# Recognizing a Thioesterase Surface: A Nanobody Case Study

## The starting design and how it sits

The target was the medium/long-chain acyl-CoA thioesterase YigI from Planctomycetota, possibly a single domain of it. Enzymes of this kind split acyl-CoA into a free fatty acid and coenzyme A.

Target sequence: MRIYDFLGIRVDSAGGRKARLRLPWRPELTQPLGYVHGGIIATLADAAAGWALFPEVERAEGCTTLQMQVNFLAPVVKTDMVAVAKIVRLGRTTALMDVEVKTGRTLCAKALVTYHIKR

The binder was a nanobody, a single antibody domain that meets its target mainly through three loops, CDR1 to CDR3. Residues are numbered sequentially along each chain.

Starting nanobody: QVQLQESGGGLVQAGGSLRLSCAASGTISDFDVVGWYRQAPGKERELVAGILSDGVTLYADSVKSRFTISRDNAKNTVYLQMNSLKPEDTAVYYCAAFYMGSDFKIYWGQGTQVTVSS

Predicted complex (target, then binder):
């Protein structure tokens, strides 16, 4: 089972150097205090970065995450998350994406994600 | 190893229609996205349309409402129906298939030429 299907990550849109993904809340996503686990939030941010990038790669063999930095800004409790990724810089062999993760109107995480583009 | 083969390109008058096909040697429903890109001379390759494994479709704004992407799993083929063609749609059209796991892997077709004359 691929990780996005397992977690329930869904793609709302991708194109124009942006992507919007959502992750419906489930109790299996939580840590013992009832908050969505930070690793799940990080996984959603990484997925959003990839979906923002995929329309922009030409003749690439693939892409891999090189680095991700995530700031967790508010807990997520029993609510869905939406991630919006935007390409900040698209080079020949690397790309930098900015990702905001929100629950409702609350910004719950901010990430910078760097991908390697294998040509 | 996956191979993609495009067909259905050609010369067409403005306002006309074409249907592109992308046949895969592997199981096309196993990909997270199968899509069509196009590249006009001197331009960057751009995504035109994509179809996700769950059937969700994506379109570039420039082709929205005129182009329709669809998938026939029994024939292992993805189609791009292009209606109301404009000279600006002239390009080489490429099929691409993506695995979008933690890393993503991309398979490209060889391309098919579409030329729209006025």
């Amino acid at each position: 089972m691929r990780i996005y299907d397992f977690l329930g990550i869904r793609v709302d849109s991708a194109g124009g150097r942006k992507a919007r993904l959502r992750l419906p809340w489930r109790p299996e996503l939580t840590q013992p205090l009832g908050y969505v686990h930070g690793g799940i939030i990080a996984t959603l941010a990484d997925a959003a970065a990839g979906w923002a990038l995929f329309p922009e790669v030409e003749r690439a063999e693939g892409c891999t995450t090189l680095q991700m930095q995530v700031n967790f800004l508010a807990p997520v409790v029993k609510t869905d998350m939406v991630a919006v990724a935007k390409i900040v810089r698209l080079g020949r062999t690397t790309a930098l994406m900015d990702v905001e993760v929100k629950t409702g109107r609350t910004l719950c995480a901010k990430a910078l994600v760097t991908y390697h583009i294998k040509r | 190893q996956v191979q993609l083969q495009e067909s259905g390109g050609g010369l067409v008058q403005a306002g006309g229609s074409l249907r592109l096909s992308c046949a895969a040697s592997g199981t096309i429903s196993d990909f997270d996205v199968v899509g069509w890109y196009r590249q006009a001379p001197g331009k960057e390759r751009e995504l035109v349309a994509g179809i996700l494994s769950d059937g969700v479709t994506l379109y570039a704004d420039s082709v929205k409402s005129r182009f329709t992407i669809s998938r026939d799993n029994a024939k292992n083929t993805v189609y791009l129906q292009m209606n109301s063609l404009k000279p600006e749609d002239t390009a080489v059209y490429y099929c691409a298939a993506f695995y979008m796991g933690s890393d993503f892997k991309i398979y490209w077709g060889q391309g098919t030429q579409v030329t729209v004359s006025s």

Every verdict below rests on a score computed from a modelled interface, and the structures are modelled too; nothing was measured.

In the starting model, the nanobody sat over a greasy patch on a target helix, centered on Trp51 and Phe54. Val33 from CDR1, Leu58 from CDR2, and Phe98 and Met100 from CDR3 all reached it. Further along CDR3, Phe104 and Ile106 paired backbone to backbone with the target's Cys63 and Glu61, on a strand. Phe104 also filled a nonpolar recess lined by the target's Gly50, Leu53, Phe54, Cys63 and Tyr115. At the rim, framework residue Arg45 lay near the target's Glu58 but also near its like-charged Arg59. This design served as the first template, the version against which each variant was compared.

## I106L

The first change replaced one aliphatic side chain with another of equal size. Ile106, in CDR3, had rested against the target's Val57, Ala60, Glu61 and Gly62 while its backbone paired with Glu61. The variant was inferior by the score, and the template was kept. The model gave no reliable placement for Leu106, so its contacts cannot be read. Since size and polarity barely differ, the shape of the side chain may matter here.

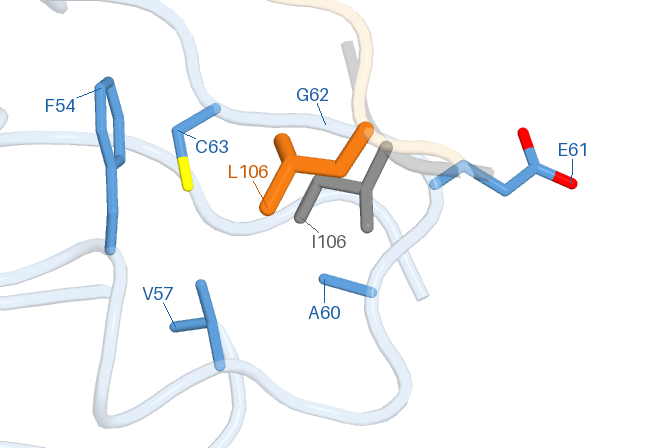
Close-up of I106L, with the old side chain gray, the new one orange and target residues, including Val57, Ala60 and Glu61, blue. Here and below, any dashes link polar atoms that lie close in one sampled model; a bond that most other predictions lack is treated as absent in the text.

## L58A with G101H

Two changes came together. Leu58, in CDR2, had packed against the target's Phe54, and Gly101, in CDR3, had made a hydrogen bond from its backbone to Tyr4. Predicted affinity fell, and the template stood. Without a trustworthy pose, the contacts cannot say which change did the harm. Alanine offers far less nonpolar surface than leucine, and histidine is much bulkier than glycine, so either could have contributed.

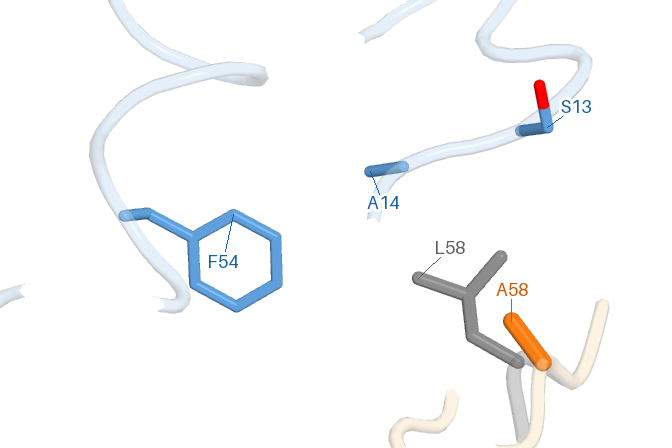
Close-up of L58A, laid onto the earlier design's pose, near target residues Ser13, Ala14 and Phe54.

## F98S with I106V

Both changes fell in CDR3. Phe98 had packed on the target's Phe54, while Ile106 held its place beside Val57, Ala60, Glu61 and Gly62. This pair was predicted to diminish binding and was not carried forward. No dependable pose emerged, and the two effects cannot be separated. One plausible factor is that serine put a small polar group where an aromatic ring had met another.

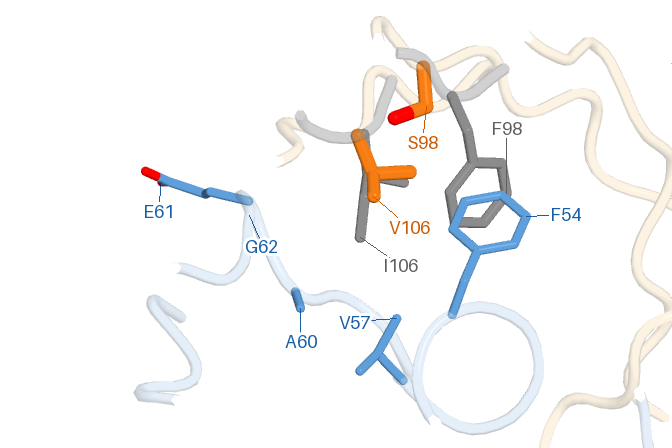
Close-up of F98S and I106V, with target residues including Phe54, Ala60 and Glu61.

## L58D with I106L

Here I106L returned, now joined by an acidic residue in place of Leu58, the CDR2 side chain resting on the target's Phe54. By the score the variant was far inferior, and the template remained unchanged. Again the model settled on no clear arrangement. I106L alone had cost less, which suggests that L58D added to the damage; a negative charge is a poor partner for a phenylalanine ring.

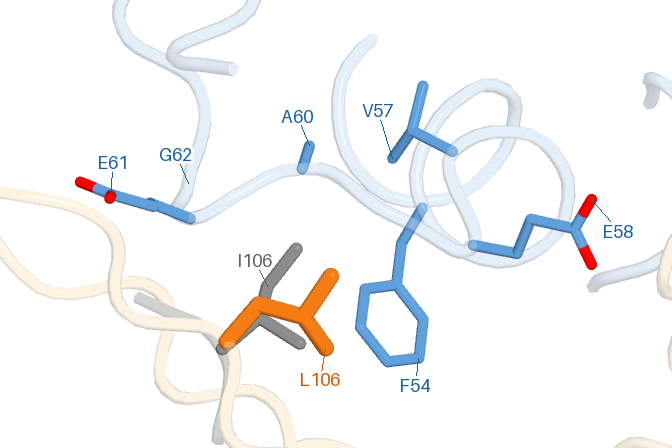
Close-up of I106L from the paired variant, with target residues including Val57, Ala60 and Glu61.

## D32A

Asp32, in CDR1, had only a marginal contact with the target's Trp51. Its replacement by alanine removed both a negative charge and the ability to form side-chain hydrogen bonds. Predicted affinity fell sharply, so the aspartate stayed. That slight contact does not explain so large a drop, and the variant had no reliable pose to consult. The loss of charge is one possible cause.

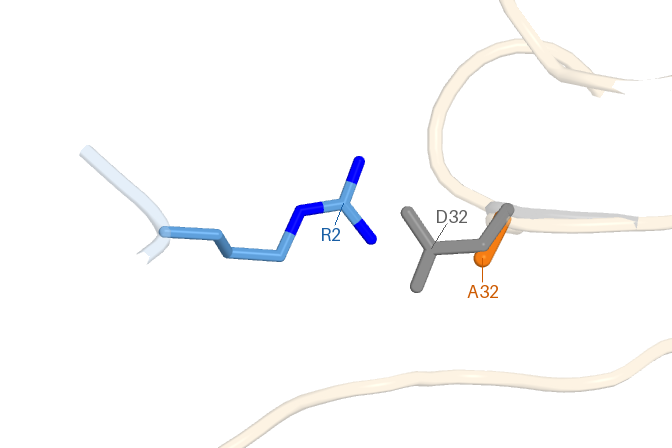
Close-up of D32A, laid onto the earlier design's pose, near the target's Arg2.

## S53W with F98L

This variant joined a change in CDR2 to one in CDR3. Ser53 had made no lasting contact with the target; Phe98 had packed on Phe54. The pair was predicted to boost binding and became the new template.

Trp53 now lay against the target's Arg2, Tyr4 and Trp51 and formed a hydrogen bond with Asp5. Leu98 kept the contact with Phe54. Leu58 also reached Ser13, though Ile106 lost its packing on Gly62. The large aromatic surface of Trp53 probably helped, but the changes were made together and neither can claim the gain.

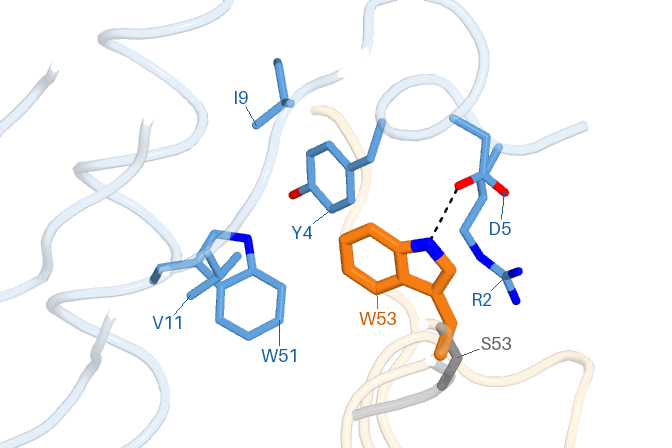
Close-up of S53W, with target residues including Arg2, Tyr4, Asp5 and Trp51.

## M100F

In the new template, Met100 of CDR3 packed on the target's Tyr4, Trp51 and Phe54, and its backbone made a hydrogen bond to Tyr4. Phenylalanine in its place was far inferior by the score, and methionine was retained.

Phe100 still touched the same three residues, but its backbone bond to Tyr4 was gone and the whole binder shifted. Val33 lost its packing on Phe54, and Tyr37 its hydrogen bond to that residue's backbone. Arg45 gained a salt bridge with Glu58, evidently too little to compensate. A stiff ring may fit less easily here than methionine's flexible chain.

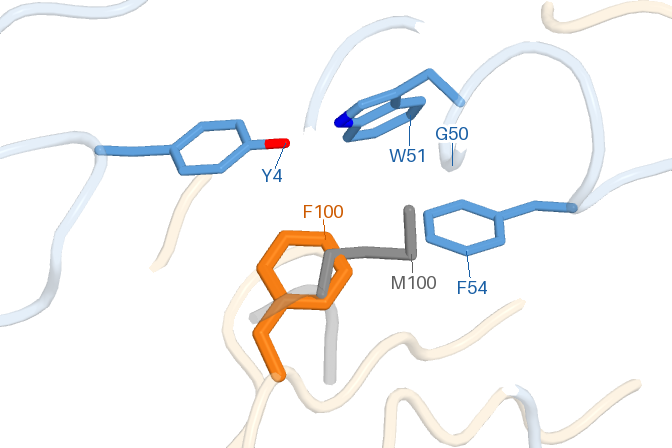
Close-up of M100F, with target residues Tyr4, Gly50, Trp51 and Phe54.

## I106Y

By this stage, Ile106's one steady contact was its backbone pairing with the target's Glu61. The change to tyrosine brought in an aromatic ring and a hydroxyl group. The variant was superior by the score and took over as template.

Tyr106 kept the pairing with Glu61, packed on Phe54, Ala60, Glu61 and Gly62, and formed a side-chain hydrogen bond to the backbone of Phe54. A larger side chain that is both greasy and polar seems to suit this mixed surface.

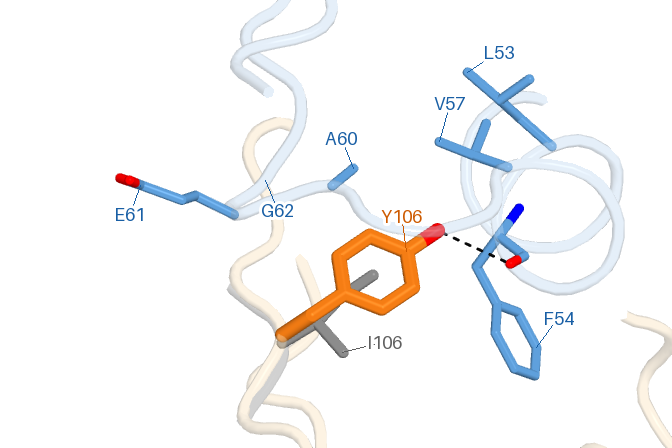
Close-up of I106Y, with target residues including Phe54, Ala60, Glu61 and Gly62.

## D54Q

Asp54, in CDR2, had no steady contact with the target. Glutamine is longer and carries no charge. Binding was predicted to diminish greatly, and the template was left alone.

Gln54 did gain side-chain hydrogen bonds to the backbone of the target's Ile9 and Val11. Elsewhere, however, Ser102 and Asp103 lost their hydrogen bonds to Thr65, and Phe104 lost its packing on Leu53. The new bonds apparently did not make up for what CDR3 gave up.

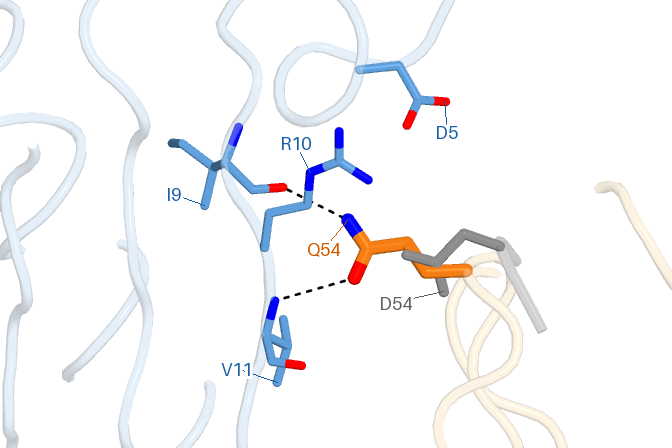
Close-up of D54Q, with target residues Asp5, Ile9, Arg10 and Val11.

## F104I

Phe104, in CDR3, filled the recess formed by the target's Gly50, Leu53, Phe54, Cys63 and Tyr115, and its backbone paired with Cys63. Isoleucine is smaller and not aromatic. Predicted affinity rose, and this variant became the template.

Ile104 gave up Leu53 and Phe54 but kept Gly50, Cys63, Tyr115 and the backbone pairing. Around it, Gly101 formed a backbone hydrogen bond to Tyr4, Ser102 paired with Thr65, and Asp103 bonded to Thr64. The smaller side chain may have let the loop settle closer to its polar partners.

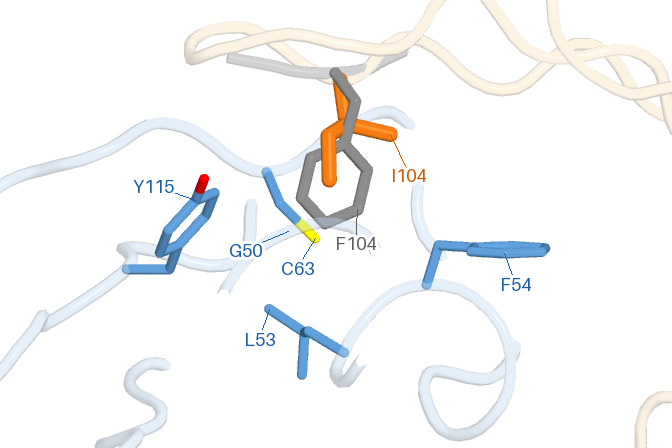
Close-up of F104I, with target residues Gly50, Leu53, Phe54, Cys63 and Tyr115.

## V34M

Val34 lies in CDR1 but made no steady contact with the target. Methionine is longer and equally nonpolar. The score hardly moved, and the template was kept. Met34 did not touch the target either; the only recorded loss was Trp53's packing on Val11. A swap between nonpolar residues away from the interface would be expected to matter little.

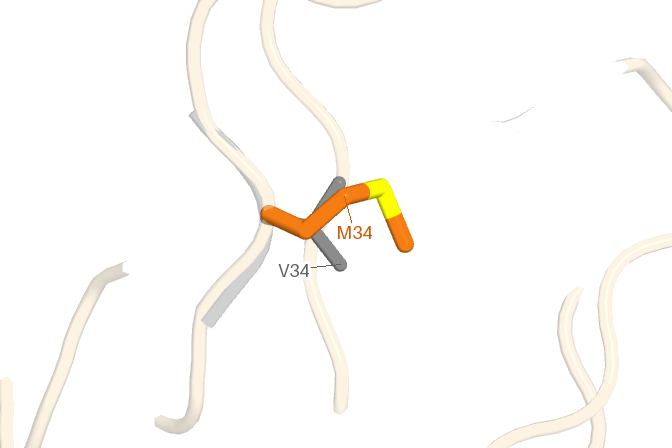
Close-up of V34M, where no target residue lies close enough to be drawn.

## L52T with D54Q

D54Q came back, this time with a second CDR2 change. Leu52 had packed on the target's Val11 and Trp51, while Asp54 still had no steady contact. Together they left predicted affinity about level, and neither was adopted.

Thr52 kept Trp51 but lost Val11. Gln54 made a side-chain hydrogen bond to the backbone of Ile9, and Trp53 packed on Asp5. Losses and gains may simply have balanced, though the separate effects remain unknown.

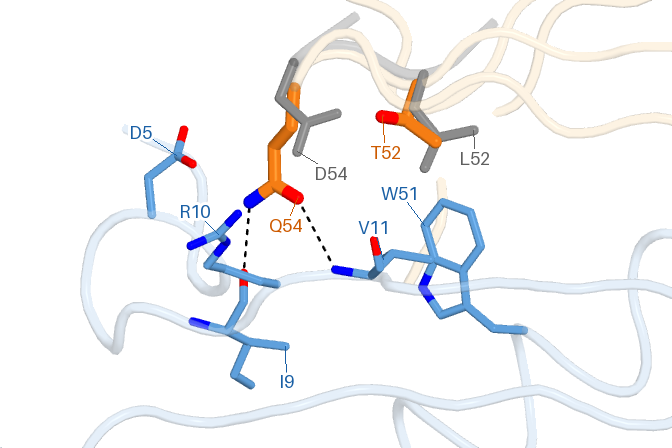
Close-up of L52T and D54Q, with target residues including Ile9, Val11 and Trp51.

## L58V

In the current template, Leu58 packed on the target's Ser13, Ala14 and Phe54. Valine keeps the nonpolar character but is shorter. The variant was inferior by the score, and leucine stayed. Val58 made only slight contact with Ser13 and Ala14 and lost Phe54 altogether, while Met100 gained a backbone hydrogen bond to Tyr4. The shorter side chain probably left the greasy contact underfilled.

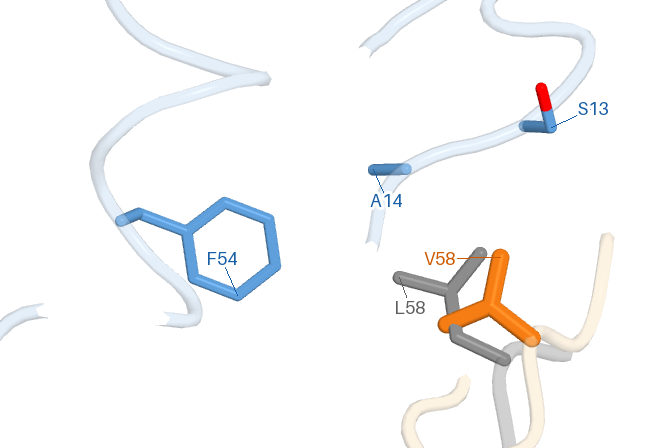
Close-up of L58V, with target residues Ser13, Ala14 and Phe54.

## L98P

Leu98, in CDR3, packed on the target's Phe54. Proline is nonpolar too, but its ring restrains the backbone. Binding was predicted to diminish severely, and the template held. No confident arrangement was available for inspection; a loop forced out of its preferred shape is a reasonable suspicion.

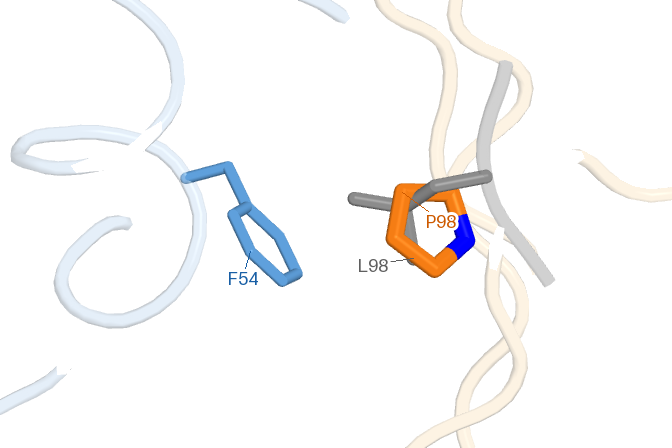
Close-up of L98P beside the target's Phe54.

## D103N

Asp103, in CDR3, formed a hydrogen bond with the target's Thr64. Asparagine is nearly the same size but uncharged. The score was essentially unchanged, so the aspartate remained. Asn103 preserved the bond to Thr64, which suggests that polarity matters more than negative charge at this position.

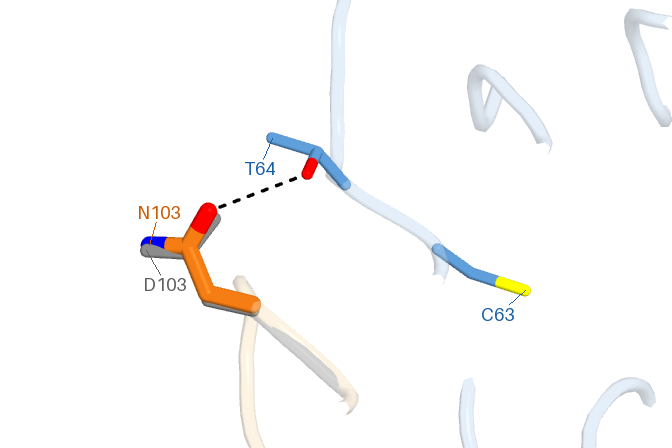
Close-up of D103N, with target residues Cys63 and Thr64.

## M100L

Met100 again packed on the target's Tyr4, Trp51 and Phe54. Leucine is also nonpolar, but shorter and branched. The variant was far inferior by the score, and methionine kept its place.

Leu100 lost its packing on Tyr4, though its backbone bonded to that residue. Leu58 lost Phe54, and the hydrogen bonds from Gly101 to Tyr4 and from Ser102 to Thr65 disappeared. Methionine's longer reach may be what holds this region together.

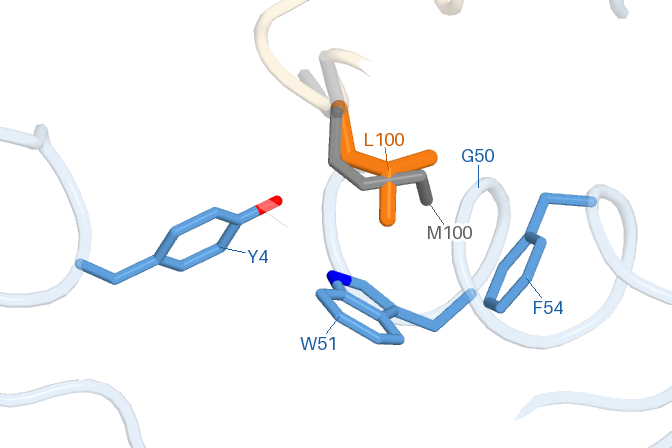
Close-up of M100L, with target residues Tyr4, Gly50, Trp51 and Phe54.

## The best design

The overall best was the template established by F104I, which carried S53W, F98L, I106Y and F104I. By the score it was far superior to the starting design.

Final nanobody: QVQLQESGGGLVQAGGSLRLSCAASGTISDFDVVGWYRQAPGKERELVAGILWDGVTLYADSVKSRFTISRDNAKNTVYLQMNSLKPEDTAVYYCAALYMGSDIKYYWGQGTQVTVSS

Its model also showed Asp32 in a salt bridge with the target's Arg2, which may help explain the poor result of D32A.

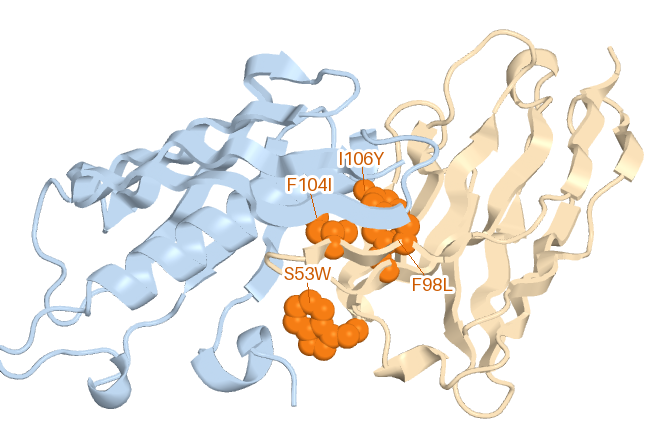
The whole final complex, with the target pale blue, the binder pale orange and the side chains that differ from the start shown as orange spheres.

## What this target wants from a binder

The predictions favor a nonpolar core over the target's Trp51 and Phe54. Leucine suited position 58: valine was worse, and alanine and aspartate also appeared in losing variants, though each alongside another change. Methionine was favored at position 100 over both phenylalanine and leucine. Position 98 accepted leucine in a winning pair, whereas proline is best avoided.

Along the target's strand, the predictions favor isoleucine at 104, in the recess by Gly50, Cys63 and Tyr115, and tyrosine at 106, where greasy contact and a hydrogen bond combine. At 103, a polar side chain able to bond with Thr64 appears sufficient, charged or not.

Near Arg2, Tyr4 and Asp5, tryptophan at 53 looks promising, although its benefit was never separated from that of F98L. An acid at 32 seems worth keeping. Glutamine at 54 calls for caution: it did badly alone, yet was neutral beside L52T in a later template. New contacts were no guarantee of a better score when established ones were lost elsewhere.